The starting minibinder covered a largely helical surface of an archaeal S-methyl-5-thioribose-1-phosphate isomerase. Its first helix lay along a nonpolar stretch of the target, while the following loop and the start of its second helix reached a patch of acidic and bulky hydrophobic side chains. All structures and binding outcomes described here were computed, not measured.

Target sequence: MQATRPTAHDLFYALRYMEESMEEGVDVVSAAEKYAEGIIDKCRRIGEHGEKLISDGSRVLTHCNAGALATIDYGTALAPLRVAHREGKRVFVYADETRPRMQGSLTVWELKEEGMECVLIADNAAGYLMKRGEVDLVIVGADRIARNGDVANKIGTYEKAVVAKENNIPFYVAAPVSTFDLSIETGEEIVIEERSEVELKEKNGCRLLPEWVKVRNPAFDVTPARYITGYITEDGIKRSL

Starting binder: RSRAELIAAVFIGELIAFADSRRYRTEIGRREYREAVRELRRLARENGAEEEFERLLREAEEYLRRR

Modelled complex:
């Protein structure tokens, strides 16, 4: 019954890993270091596997890099882009701004620091670009993946997947194997958190909307597996079931 | 080992991974690191692990400084 929220699963998985390490006589600091090395290695391997999906000159769309509770967002969805860029491929990135939390601005800064071409777009401009044939590939992350391949990720991911499929654009999910929760059968079992209305009504502490405006603010959505071309993990690329 | 120590070790491991990442080499990334520390401190407190988190954080930062 516990761990039905997207982020609770990652913490539970990590705690079991840590317990097993300590039972083998590893001290706490060494266990933390080993855990960190594992994260770094997983991101590297995800990047190496995913780079193969990216052709020279590709125009890639990404949406949010929200991290799980027990994991800081290491840009797992960005890892294939970074590897492709380091190997000399020209990669152009459309980054959704990702309302309401605006994680896309961090993506733009990160990619600029690495010398990659990136532009920020409004979330609802993604469909416009896809329909015009300006997007070759979509890569997003995930907070949890059910046994049947349904993906919970930042709100707006479902919309990207549907529009990508309508326009015959491949849609990949980058995530470590630990994001797969085999204890749940479908994404319907994932509880979607409603977040504070303040996120929509204010920006930088400034009220933009009166109190009487009613708000719904689901933080995540679920993308059915049928919209997903494949899953990029540290163990390789798994195709849609 | 206590549950609080396990939680703290996980959180510190995530910070170590962040500090080794390419992001940490930028001013924006170092700012995000400080934000992550604040968020993980809050989560550690909510899970009864704040004291253990602060202790391991000091040890981890000293370790990282020597590398």
């Amino acid at each position: 019954m516990q761990a039905t929220r997207p982020t609770a699963h990652d913490l539970f998985y990590a705690l079991r890993y840590m317990e097993e390490s300590m039972e083998e006589g590893v001290d706490v600091v060494s266990a933390a270091e080993k855990y960190a090395e594992g994260i770094i290695d997983k991101c590297r391997r995800i990047g190496e596997h995913g780079e193969k999906l990216i052709s020279d000159g590709s125009r890639v769309l990404t949406h949010c890099n929200a991290g799980a509770l027990a994991t800081i967002d290491y840009g797992t969805a960005l890892a294939p882009l970074r590897v492709a860029h380091r190997e000399g491929k020209r990669v152009f990135v459309y980054a959704d701004e990702t309302r309401p939390r605006m994680q896309g601005s961090l993506t733009v800064w990160e990619l600029k620091e690495e010398g990659m071409e990136c532009v920020l777009i409004a979330d609802n401009a993604a469909g416009y670009l896809m329909k015009r044939g300006e997007v070759d590939l979509v890569i997003v992350g995930a907070d949890r993946i059910a046994r049947n391949g349904d993906v919970a990720n930042k709100i707006g991911t479902y919309e990207k997947a549907v529009v990508a499929k309508e326009n015959n654009i491949p849609f990949y999910v980058a995530a470590p194997v630990s994001t797969f929760d085999l204890s749940i059968e479908t994404g319907e079992e994932i509880v979607i958190e409603e977040r504070s209305e303040v996120e929509l009504k204010e920006k930088n502490g400034c009220r933009l909307l009166p109190e009487w405006v009613k708000v719904r603010n689901p933080a995540f959505d679920v993308t059915p597996a049928r919209y997903i071309t494949g899953y990029i993990t540290e163990d390789g690329i798994k195709r849609s079931l | 080992r206590s549950r609080a120590e396990l939680i703290a070790a996980v959180f510190i491991g995530e910070l170590i991974a962040f500090a080794d990442s390419r992001r940490y080499r930028t001013e924006i990334g170092r700012r995000e690191y400080r934000e992550a520390v604040r968020e993980l401190r809050r989560l550690a407190r909510e899970n009864g692990a704040e004291e253990e988190f602060e202790r391991l954080l000091r040890e981890a930062e000293e370790y990282l400084r020597r590398r």

## Step 1: positions 7 and 10

Changing isoleucine 7 to leucine and valine 10 to isoleucine left predicted binding essentially unchanged, and neither was kept. In the first helix, Leu7 only grazed the target's Leu15, against which isoleucine had packed. Ile10 met the same target residues as valine: Ala14, Leu15, Met18 and Tyr35.

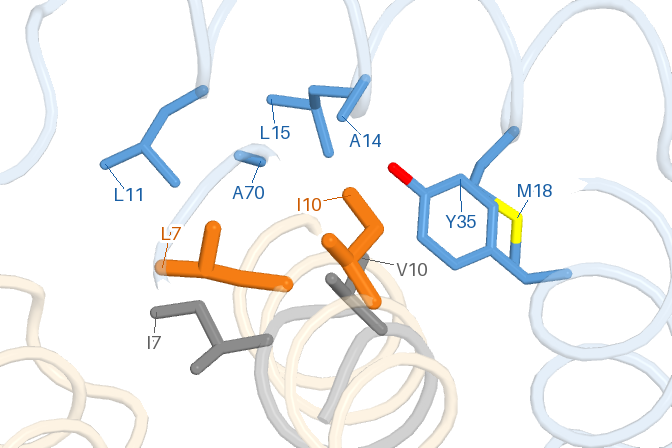
Isoleucine 7 to leucine and valine 10 to isoleucine near target Leu15, Met18 and Tyr35, with old side chains gray, new ones orange and target residues blue. The close-ups each come from a single predicted structure, whose polar contacts are dashed; the discussion ignores those that don't recur across predictions.

## Step 2: positions 22 and 47

Arginine 22 to proline, with asparagine 47 to tyrosine, was predicted to boost binding, and both were carried forward. Loop residue 22 traded a salt bridge with target Glu114 for packing against Arg82 and Glu110. In the second helix, Tyr47 reached target Leu11, where asparagine had made no lasting contact. A stiffer loop, added hydrophobic contact or both may have helped.

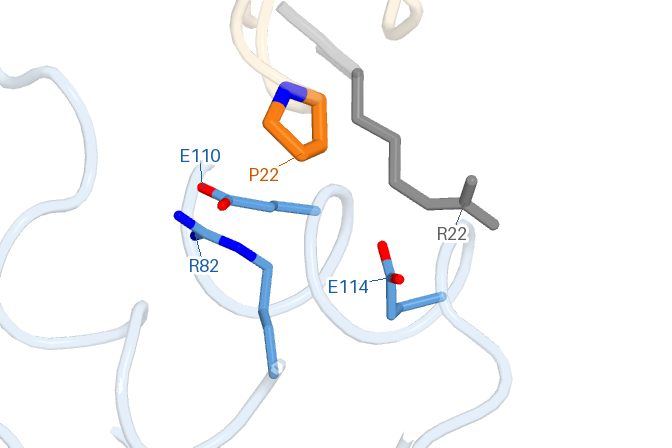
Arginine 22 to proline beside target Arg82, Glu110 and Glu114.

## Step 3: position 28

Isoleucine 28 to methionine made no appreciable difference to predicted binding and was not retained. Near the start of the second helix, methionine kept the contacts with target Leu106 and Trp109 but lost Ser105. This patch apparently accepted either hydrophobic shape.

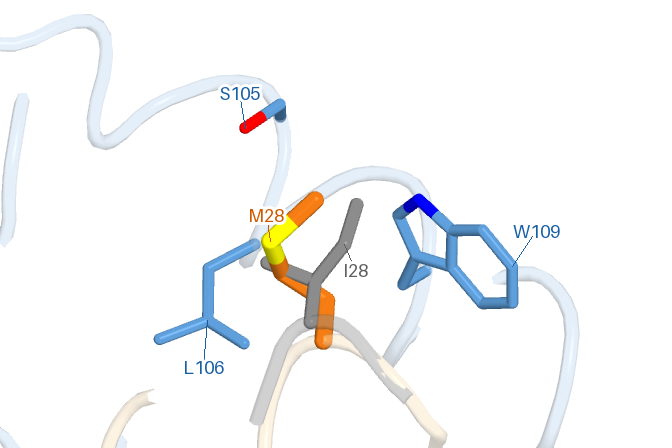
Isoleucine 28 to methionine beside target Ser105, Leu106 and Trp109.

## Step 4: position 23

Substituting arginine 23 to glutamine was predicted to diminish binding, so arginine stayed. From the loop, it had formed salt bridges with target Asp73 and Glu110, hydrogen-bonded to the Asp73 backbone and packed against Leu106. Glutamine retained only Glu110, through packing and a hydrogen bond. It seemed a poorer fit to this partly acidic, partly nonpolar site, although that did not establish a need for charge.

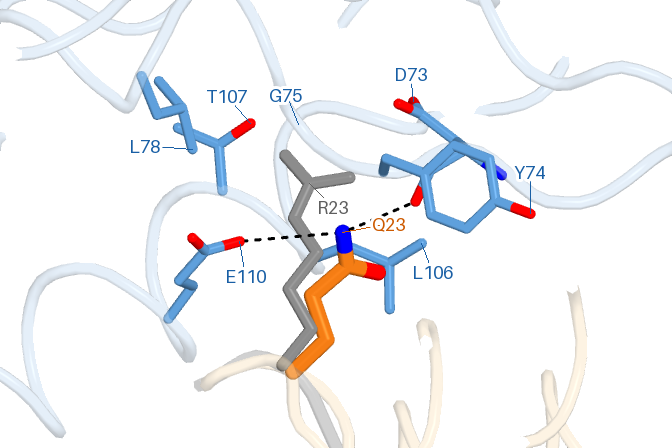
Arginine 23 to glutamine near target Asp73, Leu106 and Glu110.

## Step 5: position 63

Tyrosine 63 to arginine was predicted to boost binding and joined the best design so far. The tyrosine, in the third helix, had by then no stable partner on the target. Arginine formed salt bridges with target Asp27 and Glu33, hydrogen-bonded to Ser30 and packed against Val29. Its long, positive side chain probably complemented this acidic edge.

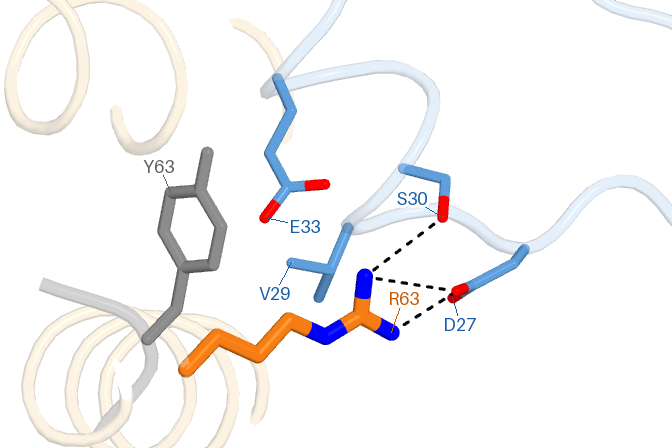
Tyrosine 63 to arginine among target Asp27, Val29, Ser30 and Glu33.

## Step 6: positions 14, 32, 36 and 43

Glutamate 14 to proline, glutamate 32 to tryptophan, alanine 36 to serine and leucine 43 to aspartate were together predicted to diminish binding and were discarded. Position 14 lost hydrogen bonds to target Tyr35 and Tyr74, and proline may have distorted the first helix. Ser36 lost alanine's packing on target Ile72. Trp32 gained packing around target Trp109 and Asp43 paired with target Arg5, but the binder shifted, bringing like charges together elsewhere.

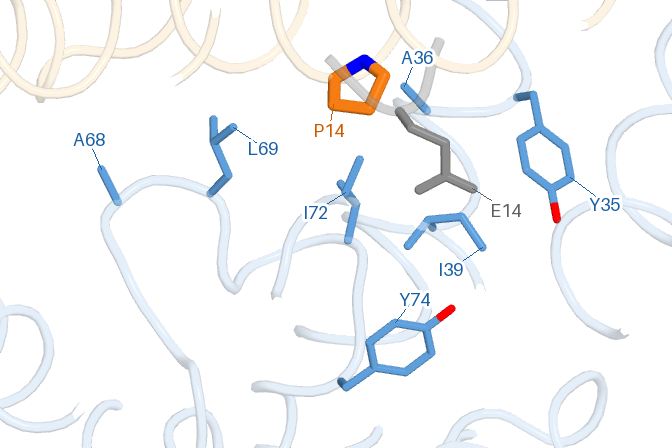
Glutamate 14 to proline near target Tyr35, Leu69, Ile72 and Tyr74.

## Step 7: positions 1, 27 and 40

Predicted binding held about level with arginine 1 to histidine, glutamate 27 to proline and leucine 40 to tyrosine, and the set was not adopted. His1 preserved packing on target Met22 and Val28. In the second helix, Pro27 gained target Trp109, and Tyr40 rested against Leu69 and Ile72. Losses elsewhere, including a salt bridge from binder Glu35 to target Arg101, may have offset these gains.

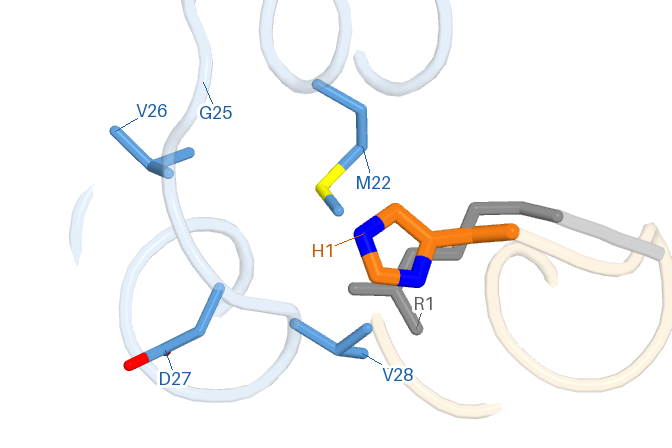
Arginine 1 to histidine near target Met22 and Val28.

## Step 8: positions 9 and 18

Alanine 9 to histidine, paired with phenylalanine 18 to valine, was predicted to diminish binding sharply and was rejected. The binder could no longer be placed reliably. In the first helix, Ala9 had packed against target Met18, and Phe18 against Ile72. Crowding at the former site or lost hydrophobic bulk at the latter could have been responsible.

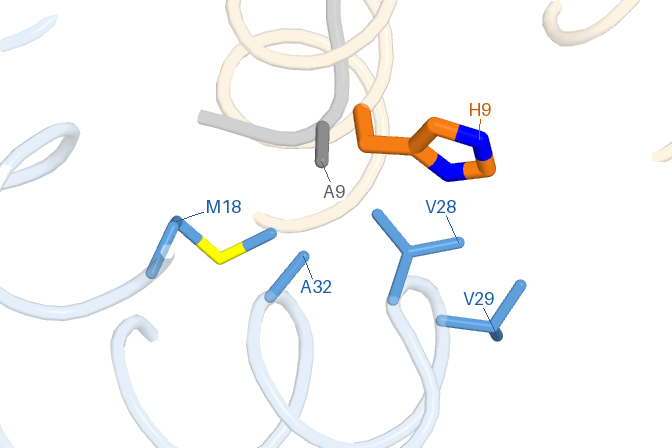
Alanine 9 to histidine near target Met18, Val28 and Ala32.

## Step 9: positions 15 and 23

Leucine 15 to asparagine with arginine 23 to glutamine was predicted to diminish binding greatly, and neither was kept. No dependable binding arrangement emerged. Glutamine alone had cost less, suggesting that Asn15 added to the damage. Because the binder's Leu15 had only brushed target Ile72, its role may have been to stabilize the first helix.

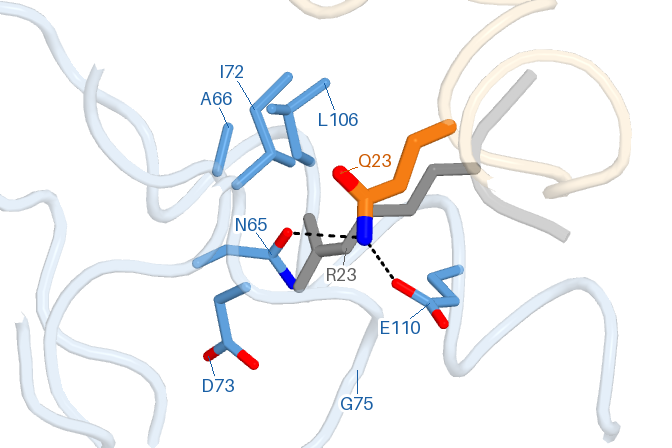
Arginine 23 to glutamine near target Asp73, Leu106 and Glu110.

## Step 10: positions 1, 17 and 56

Arginine 1 to tyrosine, alanine 17 to tyrosine and leucine 56 to methionine were predicted to diminish binding severely and were dropped. The binder's placement became uncertain. Its Arg1 and Leu56 had both touched target Val28, while Ala17 had nestled among target Ala36, Ile39 and Tyr74. An aromatic ring may not have fitted there, though that substitution was not tested alone.

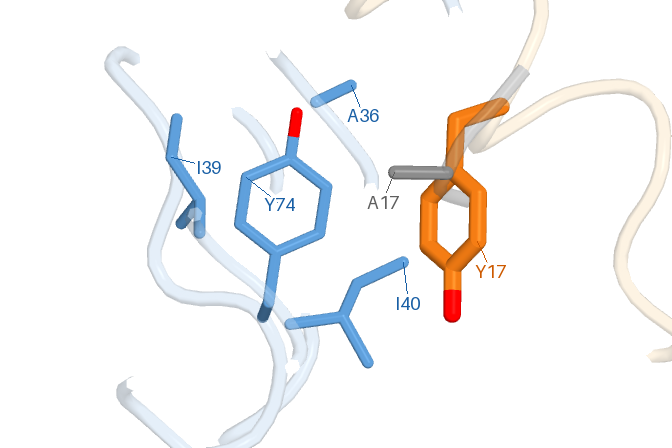
Alanine 17 to tyrosine among target Ala36, Ile39, Ile40 and Tyr74.

## Step 11: position 56

Leucine 56 to alanine had little effect on predicted binding, and leucine remained. Packing from the third helix onto target Val28 dwindled to a light touch, while other contacts rearranged. A large side chain appeared dispensable here.

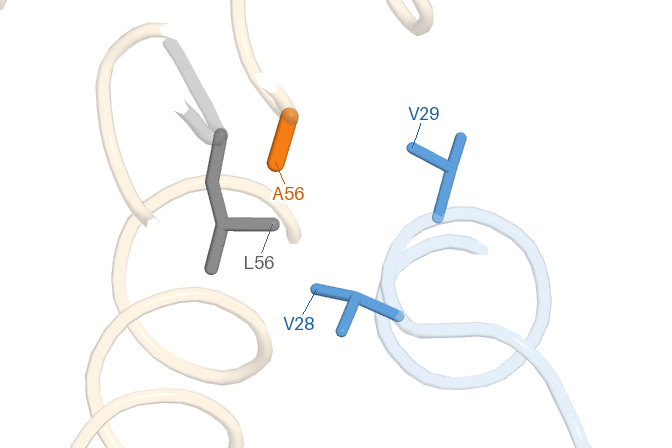
Leucine 56 to alanine beside target Val28 and Val29.

## Step 12: positions 1, 14, 16 and 43

Arginine 1 to isoleucine, glutamate 14 to glycine, isoleucine 16 to valine and leucine 43 to histidine were predicted to diminish binding markedly, and all were abandoned. Ile1 kept arginine's contacts and His43 hardly engaged the target. Gly14 lost the hydrogen bonds to target Tyr35 and Tyr74, Val16 lost packing on target Ala32, Glu33 and Ala36, and the binder moved. Trimming the first helix's contact face was a plausible cause.

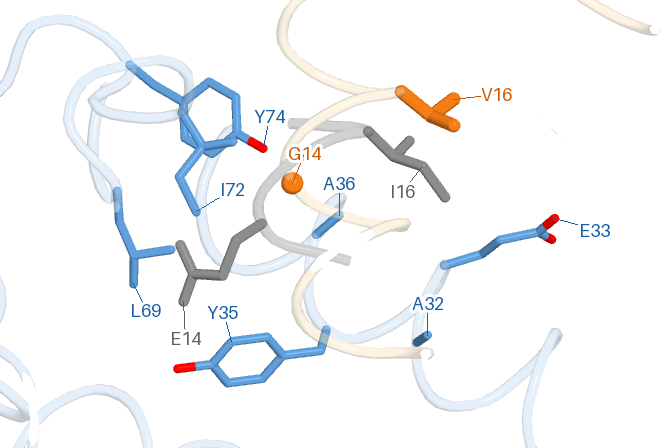
Glutamate 14 to glycine and isoleucine 16 to valine near target Ala32, Tyr35, Ala36 and Tyr74.

## Step 13: positions 60 and 67

Alanine 60 to glycine and arginine 67 to glutamine were jointly predicted to diminish binding and were not kept. Gly60 lost a marginal contact with target Val29, and terminal Gln67 lost the salt bridge to target Glu33. Binder Arg63 also released target Ser30. Reduced positive charge or a looser third helix could explain the decline.

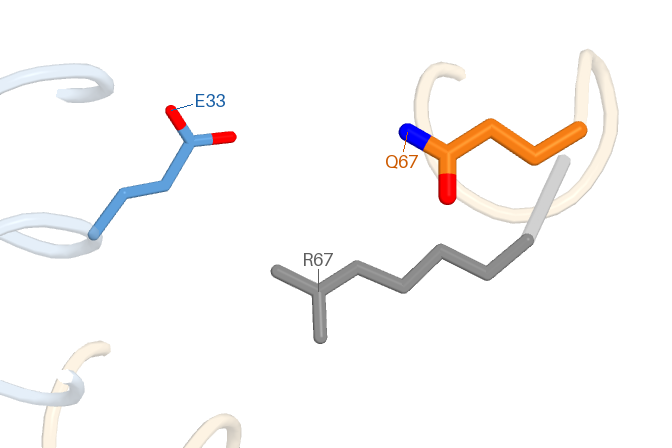
Arginine 67 to glutamine beside target Glu33.

## Step 14: positions 1, 40 and 56

Combining arginine 1 to histidine, leucine 40 to tyrosine and leucine 56 to alanine was predicted to boost binding, and all were carried forward. His1 kept target Met22 and exchanged Val28 packing for a hydrogen bond to the Val26 backbone. Tyr40 and Ala56 touched the target only lightly. Each had appeared in an earlier neutral step, and the contacts did not clearly explain their joint benefit.

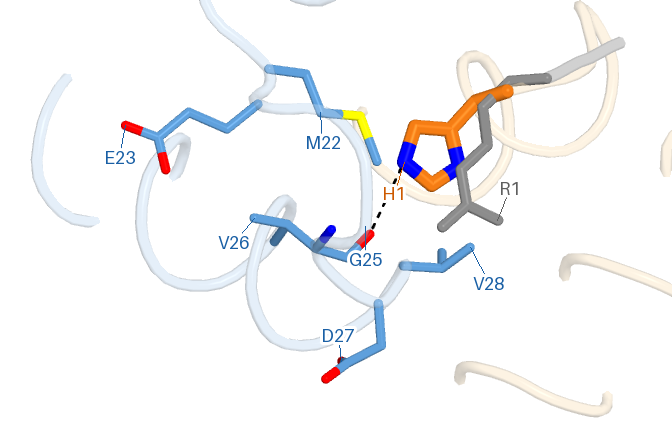
Arginine 1 to histidine near target Met22, Val26 and Val28.

## Step 15: positions 11, 35 and 39

Phenylalanine 11 to tryptophan, glutamate 35 to leucine and glutamate 39 to tryptophan were predicted to diminish binding substantially and were rejected. Trp11 still packed on target Leu11. In the second helix, position 35 remained without a regular partner, and Trp39 skimmed target Arg101 instead of Ala3 and Thr4. The binder shifted, perhaps to accommodate the larger rings, and its Ala9 lost target Met18.

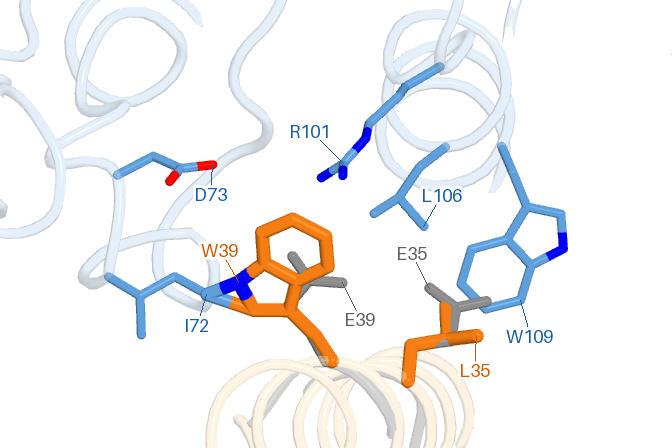
Glutamate 35 to leucine and glutamate 39 to tryptophan near target Arg101, Leu106 and Trp109, with the old binder laid onto the new pose.

## Step 16: positions 23, 27, 28 and 43

Arginine 23 to alanine, glutamate 27 to proline, isoleucine 28 to methionine and leucine 43 to glutamate were predicted to boost binding and were retained. Ala23 gave up the salt bridge to target Glu110 but still packed against it and Leu106, a contact glutamine had lost. Pro27 added target Trp109, Met28 added Ser105, and Glu43 lost Pro6. Closer nonpolar packing may have compensated for the missing charge, but no substitution could be credited alone.

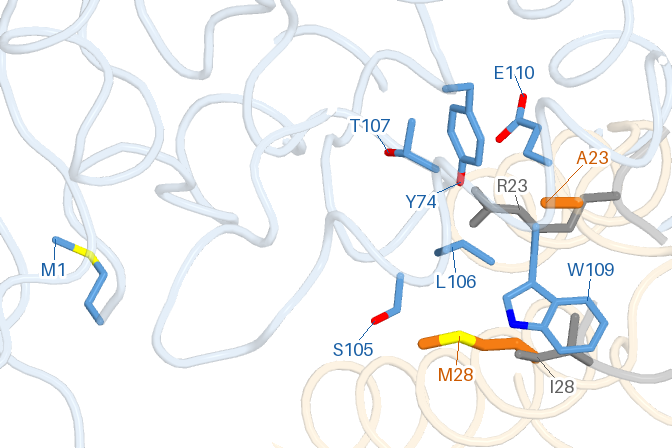
Arginine 23 to alanine and isoleucine 28 to methionine near target Ser105, Leu106, Trp109 and Glu110.

## The final design and the target's preferences

Step 16 gave the best design overall, with a confidently modelled interface and far better predicted binding than the start.

Final binder: HSRAELIAAVFIGELIAFADSPAYRTPMGRREYREAVREYRREAREYGAEEEFERALREAEERLRRR

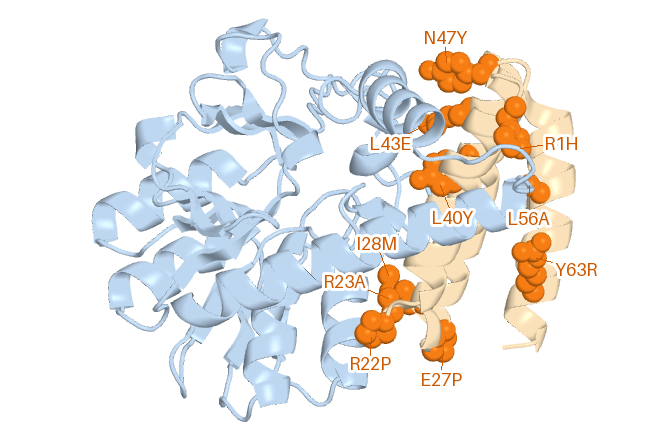
The final complex, with the target pale blue, the binder pale orange and side chains that differ from the start as orange spheres.

The predictions favored a closely fitted first helix. Hydrophobic binder residues 6, 7, 10 and 11 covered the target's stretch from Leu11 to Met18, while small Ala9 and Ala17 flanked Ile16 along target Ala32 to Ile39. Binder Glu14 met target Tyr35, Phe18 met Tyr74, and Tyr47 added a ring against Leu11.

Around target Leu106, Trp109 and Glu110, nonpolar side chains at binder positions 23, 27 and 28 were favored in combination, following proline at 22. The clearest single gain was arginine at 63, facing target Asp27 and Glu33, with binder Arg67 also pairing with Glu33.

The predictions argued against glutamine at binder position 23. With less certainty, because these substitutions came in groups, they also disfavored bulk at 9 and 17, tryptophan at 11 and 39, proline or glycine at 14, asparagine at 15, smaller side chains at 16 and 18, and loss of the charge at 67.